# Tuning a minibinder against a DUF6950 protein

The target was a DUF6950 domain-containing protein from Rhizobiaceae.

Target sequence: MAELVTAVDRLDEFLSWYGSLPWSPGSKVDCCLTLAEWAIWLSHADPAAHLRGTYDSDDGFRAIIAAYQGVVPLVASCLPSAAAPTASPRRGDIGVIGARVNPLHQFGAIHDGRGWIVRQKQGFGRMSARTLAAWTITAK

Starting binder: MRIKVKELLEELEGMDLDEIYERLYEKYGKKKITLEIADFIIAFVYGVPPISIPSPLPPPETVEELERLINQ

Predicted structure:
Amino acid sequence: MAELVTAVDRLDEFLSWYGSLPWSPGSKVDCCLTLAEWAIWLSHADPAAHLRGTYDSDDGFRAIIAAYQGVVPLVASCLPSAAAPTASPRRGDIGVIGARVNPLHQFGAIHDGRGWIVRQKQGFGRMSARTLAAWTITAK
Amino acid sequence: MRIKVKELLEELEGMDLDEIYERLYEKYGKKKITLEIADFIIAFVYGVPPISIPSPLPPPETVEELERLINQ
């Protein structure tokens, strides 16, 4: 009974905890690592372990994005095997949202049931943008 | 001609990302609002980090710096 309530609100706990962390590109907190930390919260091995420590700045992260030719390919290369594409994102799904005008102006995001939220420099905020790709991660 | 950024950010608040590009280009033109400038404006509208925005220049950190950049 208490487990059912906890399972339903696991995303709220993650968002509160992760949103309170300081911005630290390549270490713990940036827009791509947000999605990896959510996967770890769902009991998966770190899908971004190979990226941590390879950059430590906003400029370094932009170089990684450029090397992958966008945030969508970058995220797709890191997905745990339990991540399945979805055309109808729902609460707890991850995605990449952004503008089609600028292919590199894309953001990693988590769906909260009402829409997409993005890790900002301070906490999380809602962003209205196109869904470029989305996946459901099955909790382990 | 001179863009008042604080008023612009209020106008764009809550607007869809692609709609912001369209509004900026329609209102000011692509010669005034380059892709890079539009990306900086969007970063301020959403309070998002500049790391997902391609930028050969250091991103402006304040509304005042953004305003100087746009109006040069």
């Amino acid at each position: 009974m208490a487990e059912l309530v906890t399972a339903v609100d696991r995303l709220d706990e993650f968002l509160s905890w992760y949103g309170s962390l300081p911005w630290s590109p390549g270490s713990k907190v940036d827009c791509c690592l947000t999605l990896a930390e959510w996967a770890i919260w769902l009991s998966h091995a770190d899908p971004a372990a190979h990226l941590r420590g390879t950059y430590d700045s906003d400029d370094g992260f932009r170089a990684i994005i450029a090397a992958y030719q966008g945030v969508v390919p970058l995220v797709a290369s890191c997905l745990p095997s339990a991540a399945a594409p979805t055309a109808s994102p729902r609460r707890g799904d991850i995605g990449v949202i952004g503008a089609r005008v600028n292919p590199l102006h894309q953001f990693g995001a988590i769906h909260d049931g009402r829409g997409w939220i993005v890790r900002q420099k301070q906490g999380f905020g809602r962003m209205s943008a196109r869904t470029l790709a989305a996946w459901t991660i099955t909790a382990k | 001609m001179r863009i008042k950024v604080k008023e612009l950010l209020e106008e764009l608040e809550g607007m869809d990302l692609d709609e912001i590009y369209e509004r900026l280009y329609e209102k000011y033109g692509k010669k005034k609002i380059t892709l890079e400038i539009a990306d900086f404006i969007i970063a301020f509208v959403y309070g998002v980090p500049p790391i997902s925005i391609p930028s050969p220049l250091p991103p402006p950190e304040t509304v005042e710096e953004l305003e100087r950049l746009i109006n040069q």

All structures and binding effects described here were computed, and none has been tested by experiment.

## 1. Positions 46 and 48

Mutating the binder's tyrosine 46 to proline and valine 48 to glutamate was predicted to weaken binding greatly. Tyr46, in the third helix, had packed against target Met127 and hydrogen-bonded to Gln120 and Ser128, while Val48, in the following loop, rested on Gln120. The variant had no reliable bound structure. Proline may have distorted the helix, or glutamate may have suited the packing site poorly. The starting design remained the incumbent.

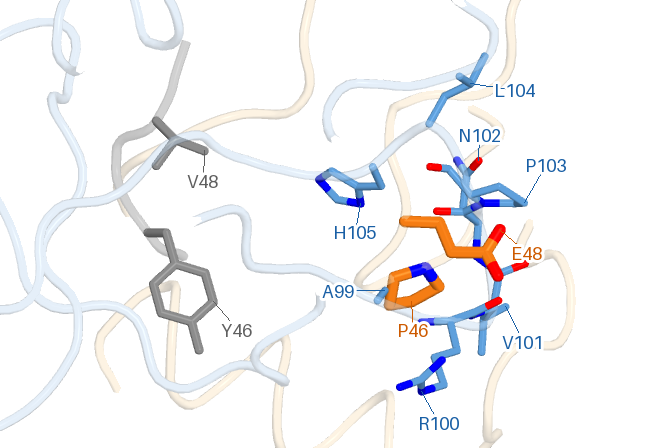
Tyrosine 46 to proline and valine 48 to glutamate, overlaid on the earlier pose with target residues Ala99 to His105; old side chains are gray, new ones orange and target residues blue. The close-ups each come from a single predicted structure, whose polar contacts are dashed; only those that persist from model to model count as bonds in the text.

## 2. Positions 17 and 51

Changing leucine 17 to threonine and isoleucine 51 to lysine was expected to hurt badly. Leu17, in the second helix, had nestled against target Gly98, Ala99 and Ala129, whereas the loop residue Ile51 only grazed the target helix around Phe61 and Arg62. Both mutations made a nonpolar position polar, and together they left the binder's placement uncertain. Neither was kept.

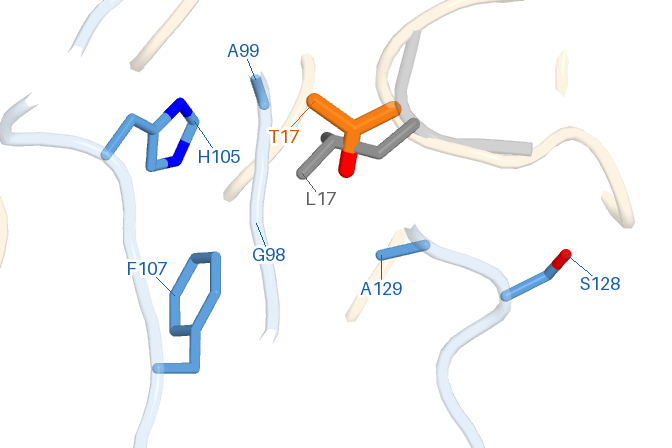
Leucine 17 to threonine, overlaid on the earlier pose near target Gly98, Ala99 and Ala129.

## 3. Positions 47 and 61

Glycine 47 to serine, together with glutamate 61 to lysine, was predicted to strengthen binding. Gly47 had only brushed the target, but Ser47 packed against target Gln120 and formed a backbone-to-backbone hydrogen bond with Lys121. Binder Ile51 and Ser52 also gained packing on target Cys31 and His105, respectively.

Binder position 61, also in a loop, made no lasting contact in either form. Serine may have steadied its loop, but the charge reversal could have contributed too. Both mutations entered the incumbent.

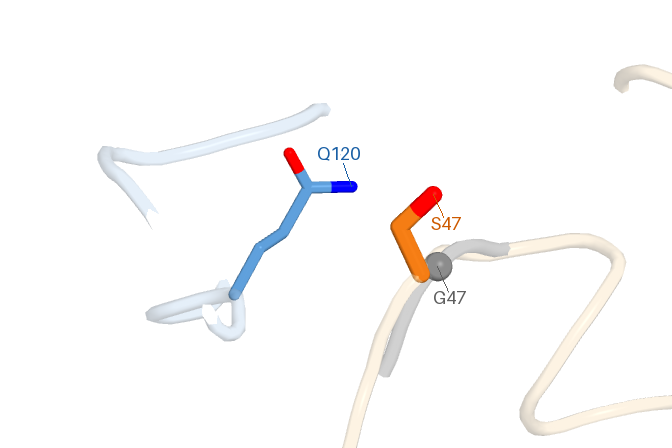
Glycine 47 to serine, beside target Gln120.

## 4. Positions 17 and 18

A large loss of binding was predicted for leucine 17 to glutamate with aspartate 18 to leucine, and the pair was dropped. In the incumbent, Leu17 also reached target Phe107 and Met127. Its helix neighbor Asp18 hydrogen-bonded to the backbone of target Arg100 and formed a salt bridge with Arg130. The mutations put charge on a nonpolar patch and removed it from a polar one, and either could explain why no convincing complex emerged.

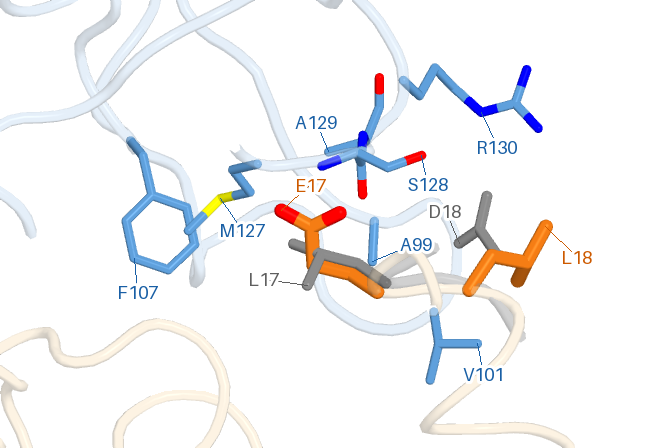
Leucine 17 to glutamate and aspartate 18 to leucine, overlaid on the earlier pose near target Phe107, Met127 and Arg130.

## 5. Positions 16 and 46

Aspartate 16 to phenylalanine plus tyrosine 46 to histidine was expected to hurt severely. Asp16, in the loop before the second helix, had hydrogen-bonded to target Ser128, which a phenyl ring cannot do. Histidine offered a smaller, more polar ring than Tyr46 for covering target Met127. With no dependable pose to separate these possibilities, the cause stayed open, and the incumbent stood.

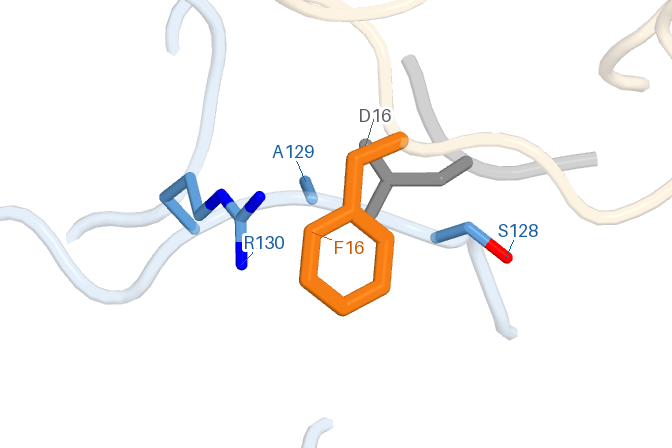
Aspartate 16 to phenylalanine, near target Ser128, Ala129 and Arg130.

## 6. Positions 21 and 35

Mutating tyrosine 21 to phenylalanine and leucine 35 to arginine was predicted to weaken binding sharply. From the second helix, Tyr21 had packed on target Ala99 and Val101 and hydrogen-bonded to His105. Leu35, in the third helix, had leaned on target Asn102. The rejected variant could not be placed reliably, perhaps because it lacked the tyrosine hydroxyl or because arginine fitted poorly.

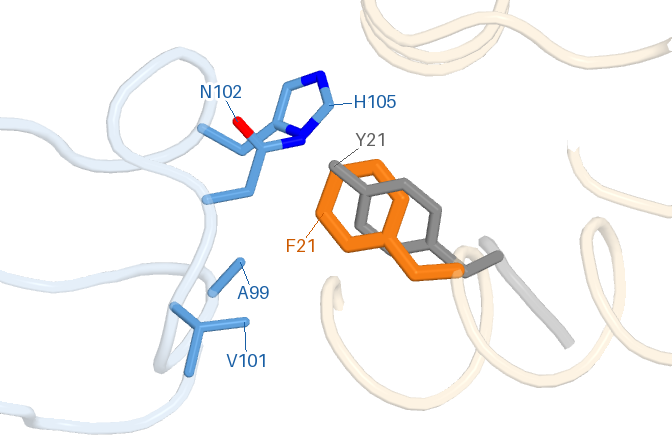
Tyrosine 21 to phenylalanine, near target Ala99, Val101 and His105.

## 7. Position 18

Aspartate 18 to phenylalanine, on its own, was expected to hurt greatly and was discarded. No trustworthy complex resulted. The bulky, uncharged ring could replace neither the hydrogen bond to target Arg100 nor the salt bridge to Arg130, suggesting that this site needed polar chemistry.

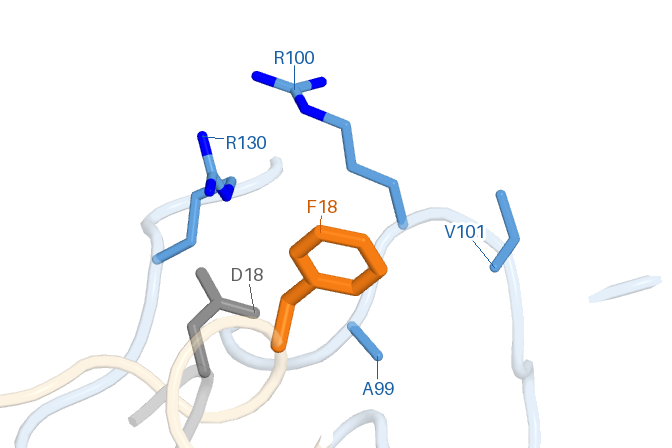
Aspartate 18 to phenylalanine, near target Arg100 and Arg130.

## 8. Position 53

Isoleucine 53 to proline left predicted binding about unchanged. In the binder's long loop, Ile53 had packed on target Leu104 and His105. Proline held only Leu104, and binder Ser52 also lost its packing on His105. A stiffer backbone may have offset these losses, but the incumbent kept isoleucine.

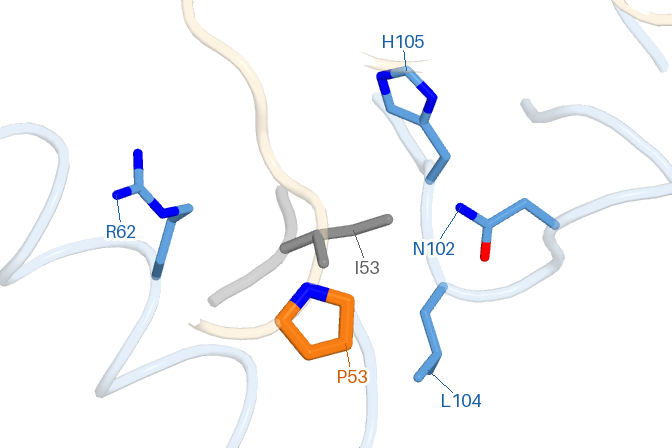
Isoleucine 53 to proline, near target Leu104 and His105.

## 9. Position 18

With aspartate 18 to tyrosine, binding was predicted to weaken drastically. Tyrosine can hydrogen-bond, but its hydroxyl sits at the far end of a large ring, probably a poor substitute for a short carboxylate beside target Arg100 and Arg130. The binding pose was again unresolved, and Asp18 stayed.

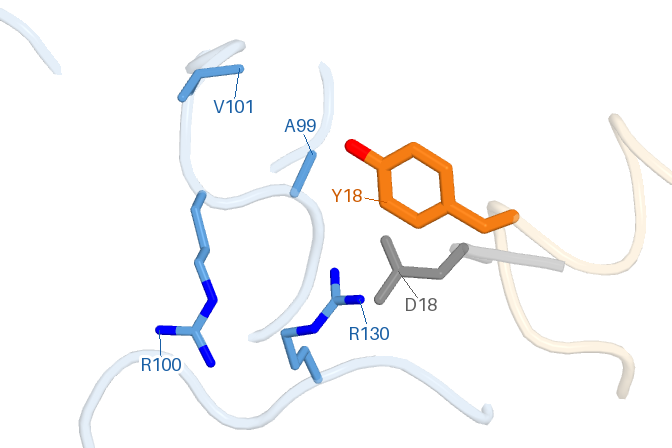
Aspartate 18 to tyrosine, with target Ala99, Arg100, Val101 and Arg130.

## 10. Position 51

Isoleucine 51 to threonine was predicted to strengthen binding greatly. Ile51 had packed on target Cys31 and Phe61. Thr51 instead lay against Ile65 and Phe107 and hydrogen-bonded to the backbone of Gln106. Threonine carries both a methyl and a hydroxyl, which plausibly suited a site where nonpolar side chains flank an available strand backbone.

Elsewhere, binder Asp18 gained packing and a hydrogen bond with target Val101, and binder Tyr21 reached Asn102, although binder Ile53 left His105. This design became the incumbent.

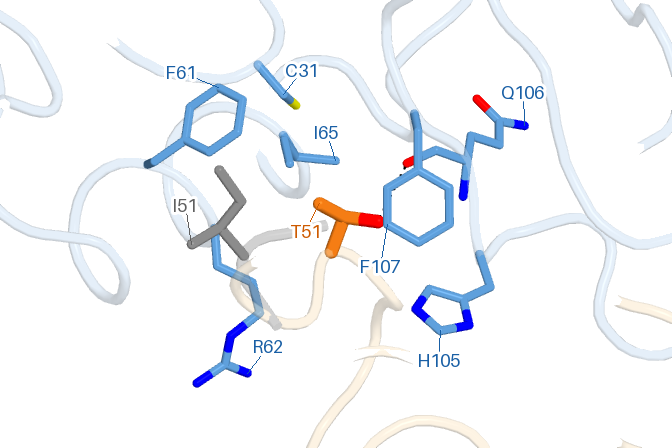
Isoleucine 51 to threonine, among target Cys31, Phe61, Ile65, Gln106 and Phe107.

## 11. Position 18

Aspartate 18 to glutamate was expected to hurt and was not adopted. Glu18 preserved the bonds to target Arg100 and Arg130 but lost its hold on Val101. The salt bridge from binder Glu22 to target Arg100 also disappeared, as did packing by binder Tyr21 on Asn102 and Thr51 on Phe107. Charge alone seemed insufficient, with the shorter aspartate apparently fitting the target loop better.

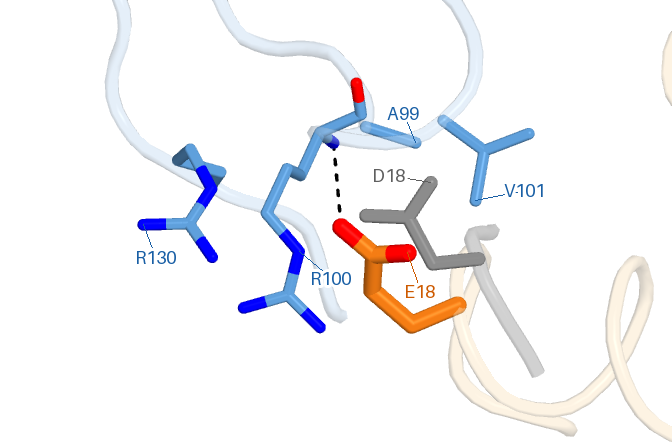
Aspartate 18 to glutamate, beside target Arg100, Val101 and Arg130.

## 12. Positions 17 and 21

Combining leucine 17 to serine with tyrosine 21 to asparagine was predicted to weaken binding severely. The original residues had together covered target Gly98, Ala99, Val101 and Phe107, among others. Their small polar replacements probably removed too much packing surface, and no credible pose remained. The incumbent was unchanged.

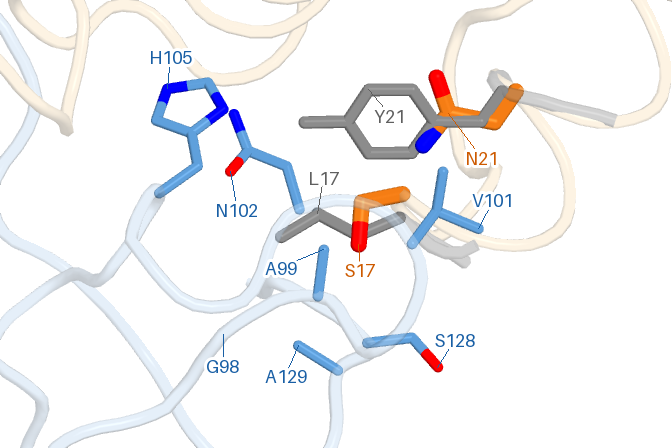
Leucine 17 to serine and tyrosine 21 to asparagine, overlaid on the earlier pose near target Ala99, Val101 and His105.

## 13. Position 17

By itself, leucine 17 to asparagine was expected to hurt badly. Asn17 packed only on target Ala99, giving up Gly98, Phe107, Met127, Ala129 and the backbone hydrogen bond with Ser128. Binder Tyr21 and Glu22 also lost their bonds to target His105 and Arg100. Since asparagine is close to leucine in size, polarity was the likely problem. Leu17 was retained.

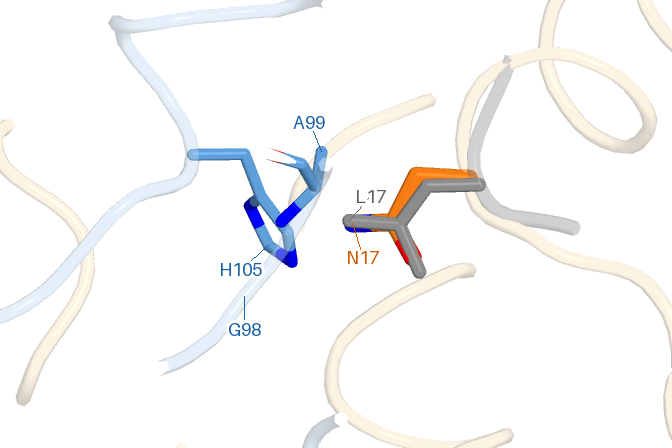
Leucine 17 to asparagine, with the old binder overlaid on the new pose near target Gly98, Ala99 and His105.

## 14. Position 18

Aspartate 18 to isoleucine brought a steep predicted weakening of binding and was rejected. Though smaller than the aromatic replacements, isoleucine likewise yielded no reliable complex. Its side chain could not hydrogen-bond to the backbone of target Arg100 and Val101, so bulk alone seemed unlikely to explain this position's sensitivity.

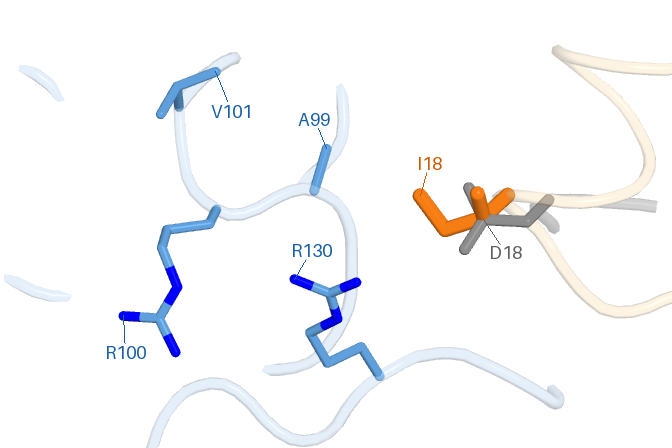
Aspartate 18 to isoleucine, near target Arg100, Val101 and Arg130.

## 15. Position 35

Leucine 35 to tyrosine was expected to hurt greatly. Tyr35 traded packing on target Asn102 for a hydrogen bond to the backbone of Val101. Binder Asp16 gained a bond to target Ala129, but Asp18 lost its contacts with Val101 and Thr51 slipped off Ile65. The new hydrogen bonds apparently did not repay the disturbance, and leucine stayed.

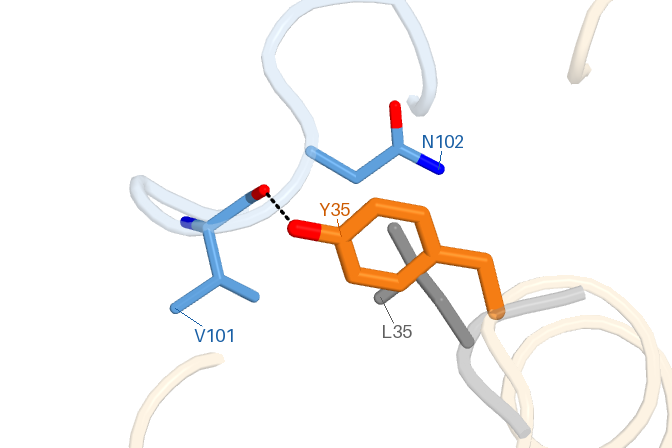
Leucine 35 to tyrosine, beside target Val101 and Asn102.

## 16. Position 35

The subtler mutation of leucine 35 to isoleucine was also predicted to weaken binding greatly. Ile35 scarcely reached target Asn102. Binder Asp16 lost its hydrogen bond to Ser128 and Asp18 its packing on Ala99 and Arg100, although Tyr21, Pro50 and Thr51 found new contacts. Branching closer to the backbone may have spoiled the fit, suggesting that leucine's particular shape mattered. The incumbent held.

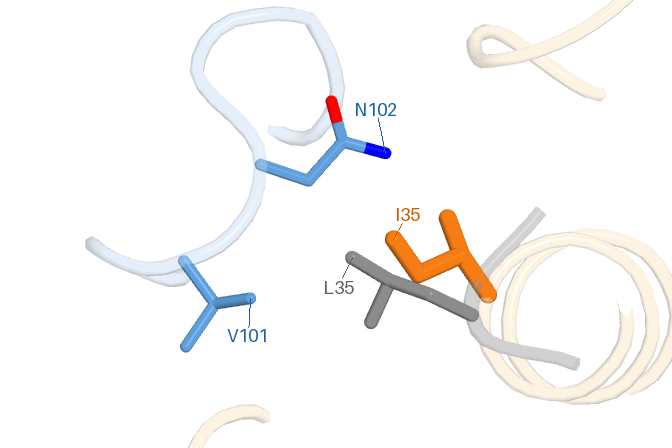
Leucine 35 to isoleucine, near target Val101 and Asn102.

## 17. Position 53

Isoleucine 53 to proline, now alongside Thr51, was predicted to strengthen binding. In this incumbent, Ile53 had packed on target Ile65, Ala66, Gln69 and Leu104. Pro53 kept Leu104 and added a hydrogen bond from its backbone to Arg62, while binder Pro54 settled on Ala66. Binder Asp18 lost its salt bridge to Arg130, and Ser55 its hydrogen bond to Arg62.

The contacts alone did not explain the gain. Proline may have stiffened a loop shape favored by Thr51, which would fit its lack of effect in step 8. The mutation joined the incumbent.

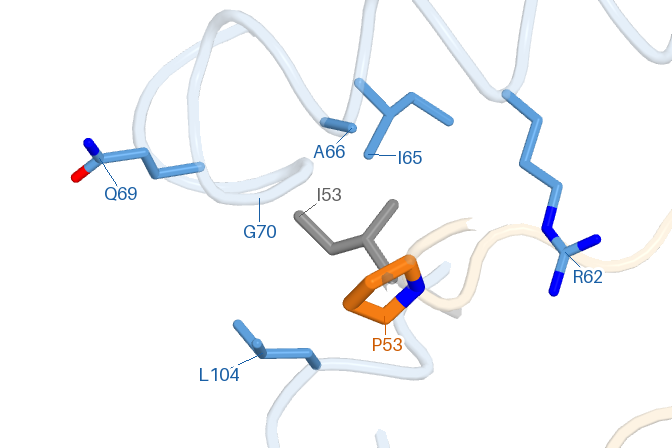
Isoleucine 53 to proline, near target Arg62, Ile65, Ala66 and Leu104.

## 18. Positions 22 and 35

Glutamate 22 to arginine with leucine 35 to isoleucine was expected to hurt severely, and neither was carried forward. The binder could not be positioned with confidence. Glu22, in the second helix, had formed a salt bridge with target Arg100, which another arginine would tend to repel. However, Ile35 had already been costly alone, so the effect of Arg22 remained unclear.

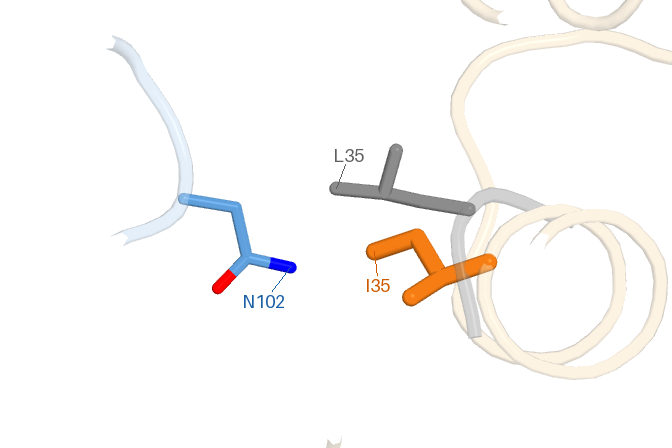
Leucine 35 to isoleucine, shown with target Asn102.

## 19. Positions 48 and 59

Valine 48 to leucine and proline 59 to glycine were together predicted to weaken binding greatly. Leu48 kept valine's packing on target Phe107 and Gln120 and added Trp23 and Val118. In the same binder loop, Gly59 lost proline's faint contact with target Asp59 and Arg62, and Ser52 lost a hydrogen bond to Arg62. Leucine may have crowded its site, or glycine may have loosened the loop. Both were dropped.

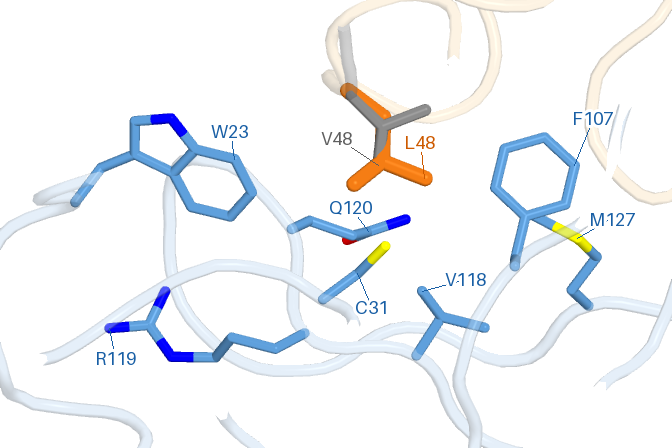
Valine 48 to leucine, among target Trp23, Phe107, Val118 and Gln120.

## What this target wants from a binder

The best design came from step 17 and carried Ser47, Thr51, Pro53 and Lys61. It had a confidently modeled interface and was predicted to bind far more strongly than the starting design.

Final binder: MRIKVKELLEELEGMDLDEIYERLYEKYGKKKITLEIADFIIAFVYSVPPTSPPSPLPPPKTVEELERLINQ

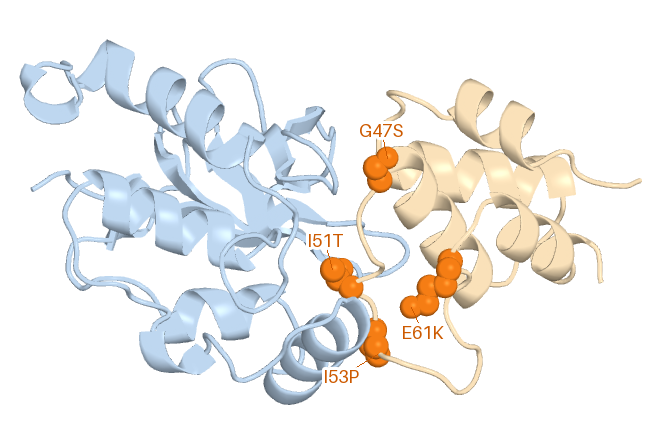
The final complex, with the target pale blue, the binder pale orange and side chains that differ from the start as orange spheres.

On the binder's second helix, the predictions favored nonpolar Leu17 against target Ala99, Phe107 and Met127, and a short carboxylate, Asp18, against the backbone of Arg100 and Val101. On the third helix, they favored leucine's shape at position 35, against target Asn102. Binder Tyr21 and Asp39 hydrogen-bonded to target His105, Glu22 paired with Arg100, and Tyr46 covered Met127, though none of these was tested alone.

In the binder's long loop, the predictions favored a small hydroxyl-bearing residue, Thr51, to bond with the backbone of target Gln106 while packing on Ile65 and Phe107. With it in place, they favored rigid Pro53 near target Arg62 and Leu104. Ser47 and Lys61 were favored as a pair.

The predictions argued against polar residues at binder position 17, nonpolar, aromatic or longer acidic ones at 18, and tyrosine or isoleucine at 35. Even replacements of similar chemistry were costly at 18 and 35, so shape appeared to matter along with charge and polarity.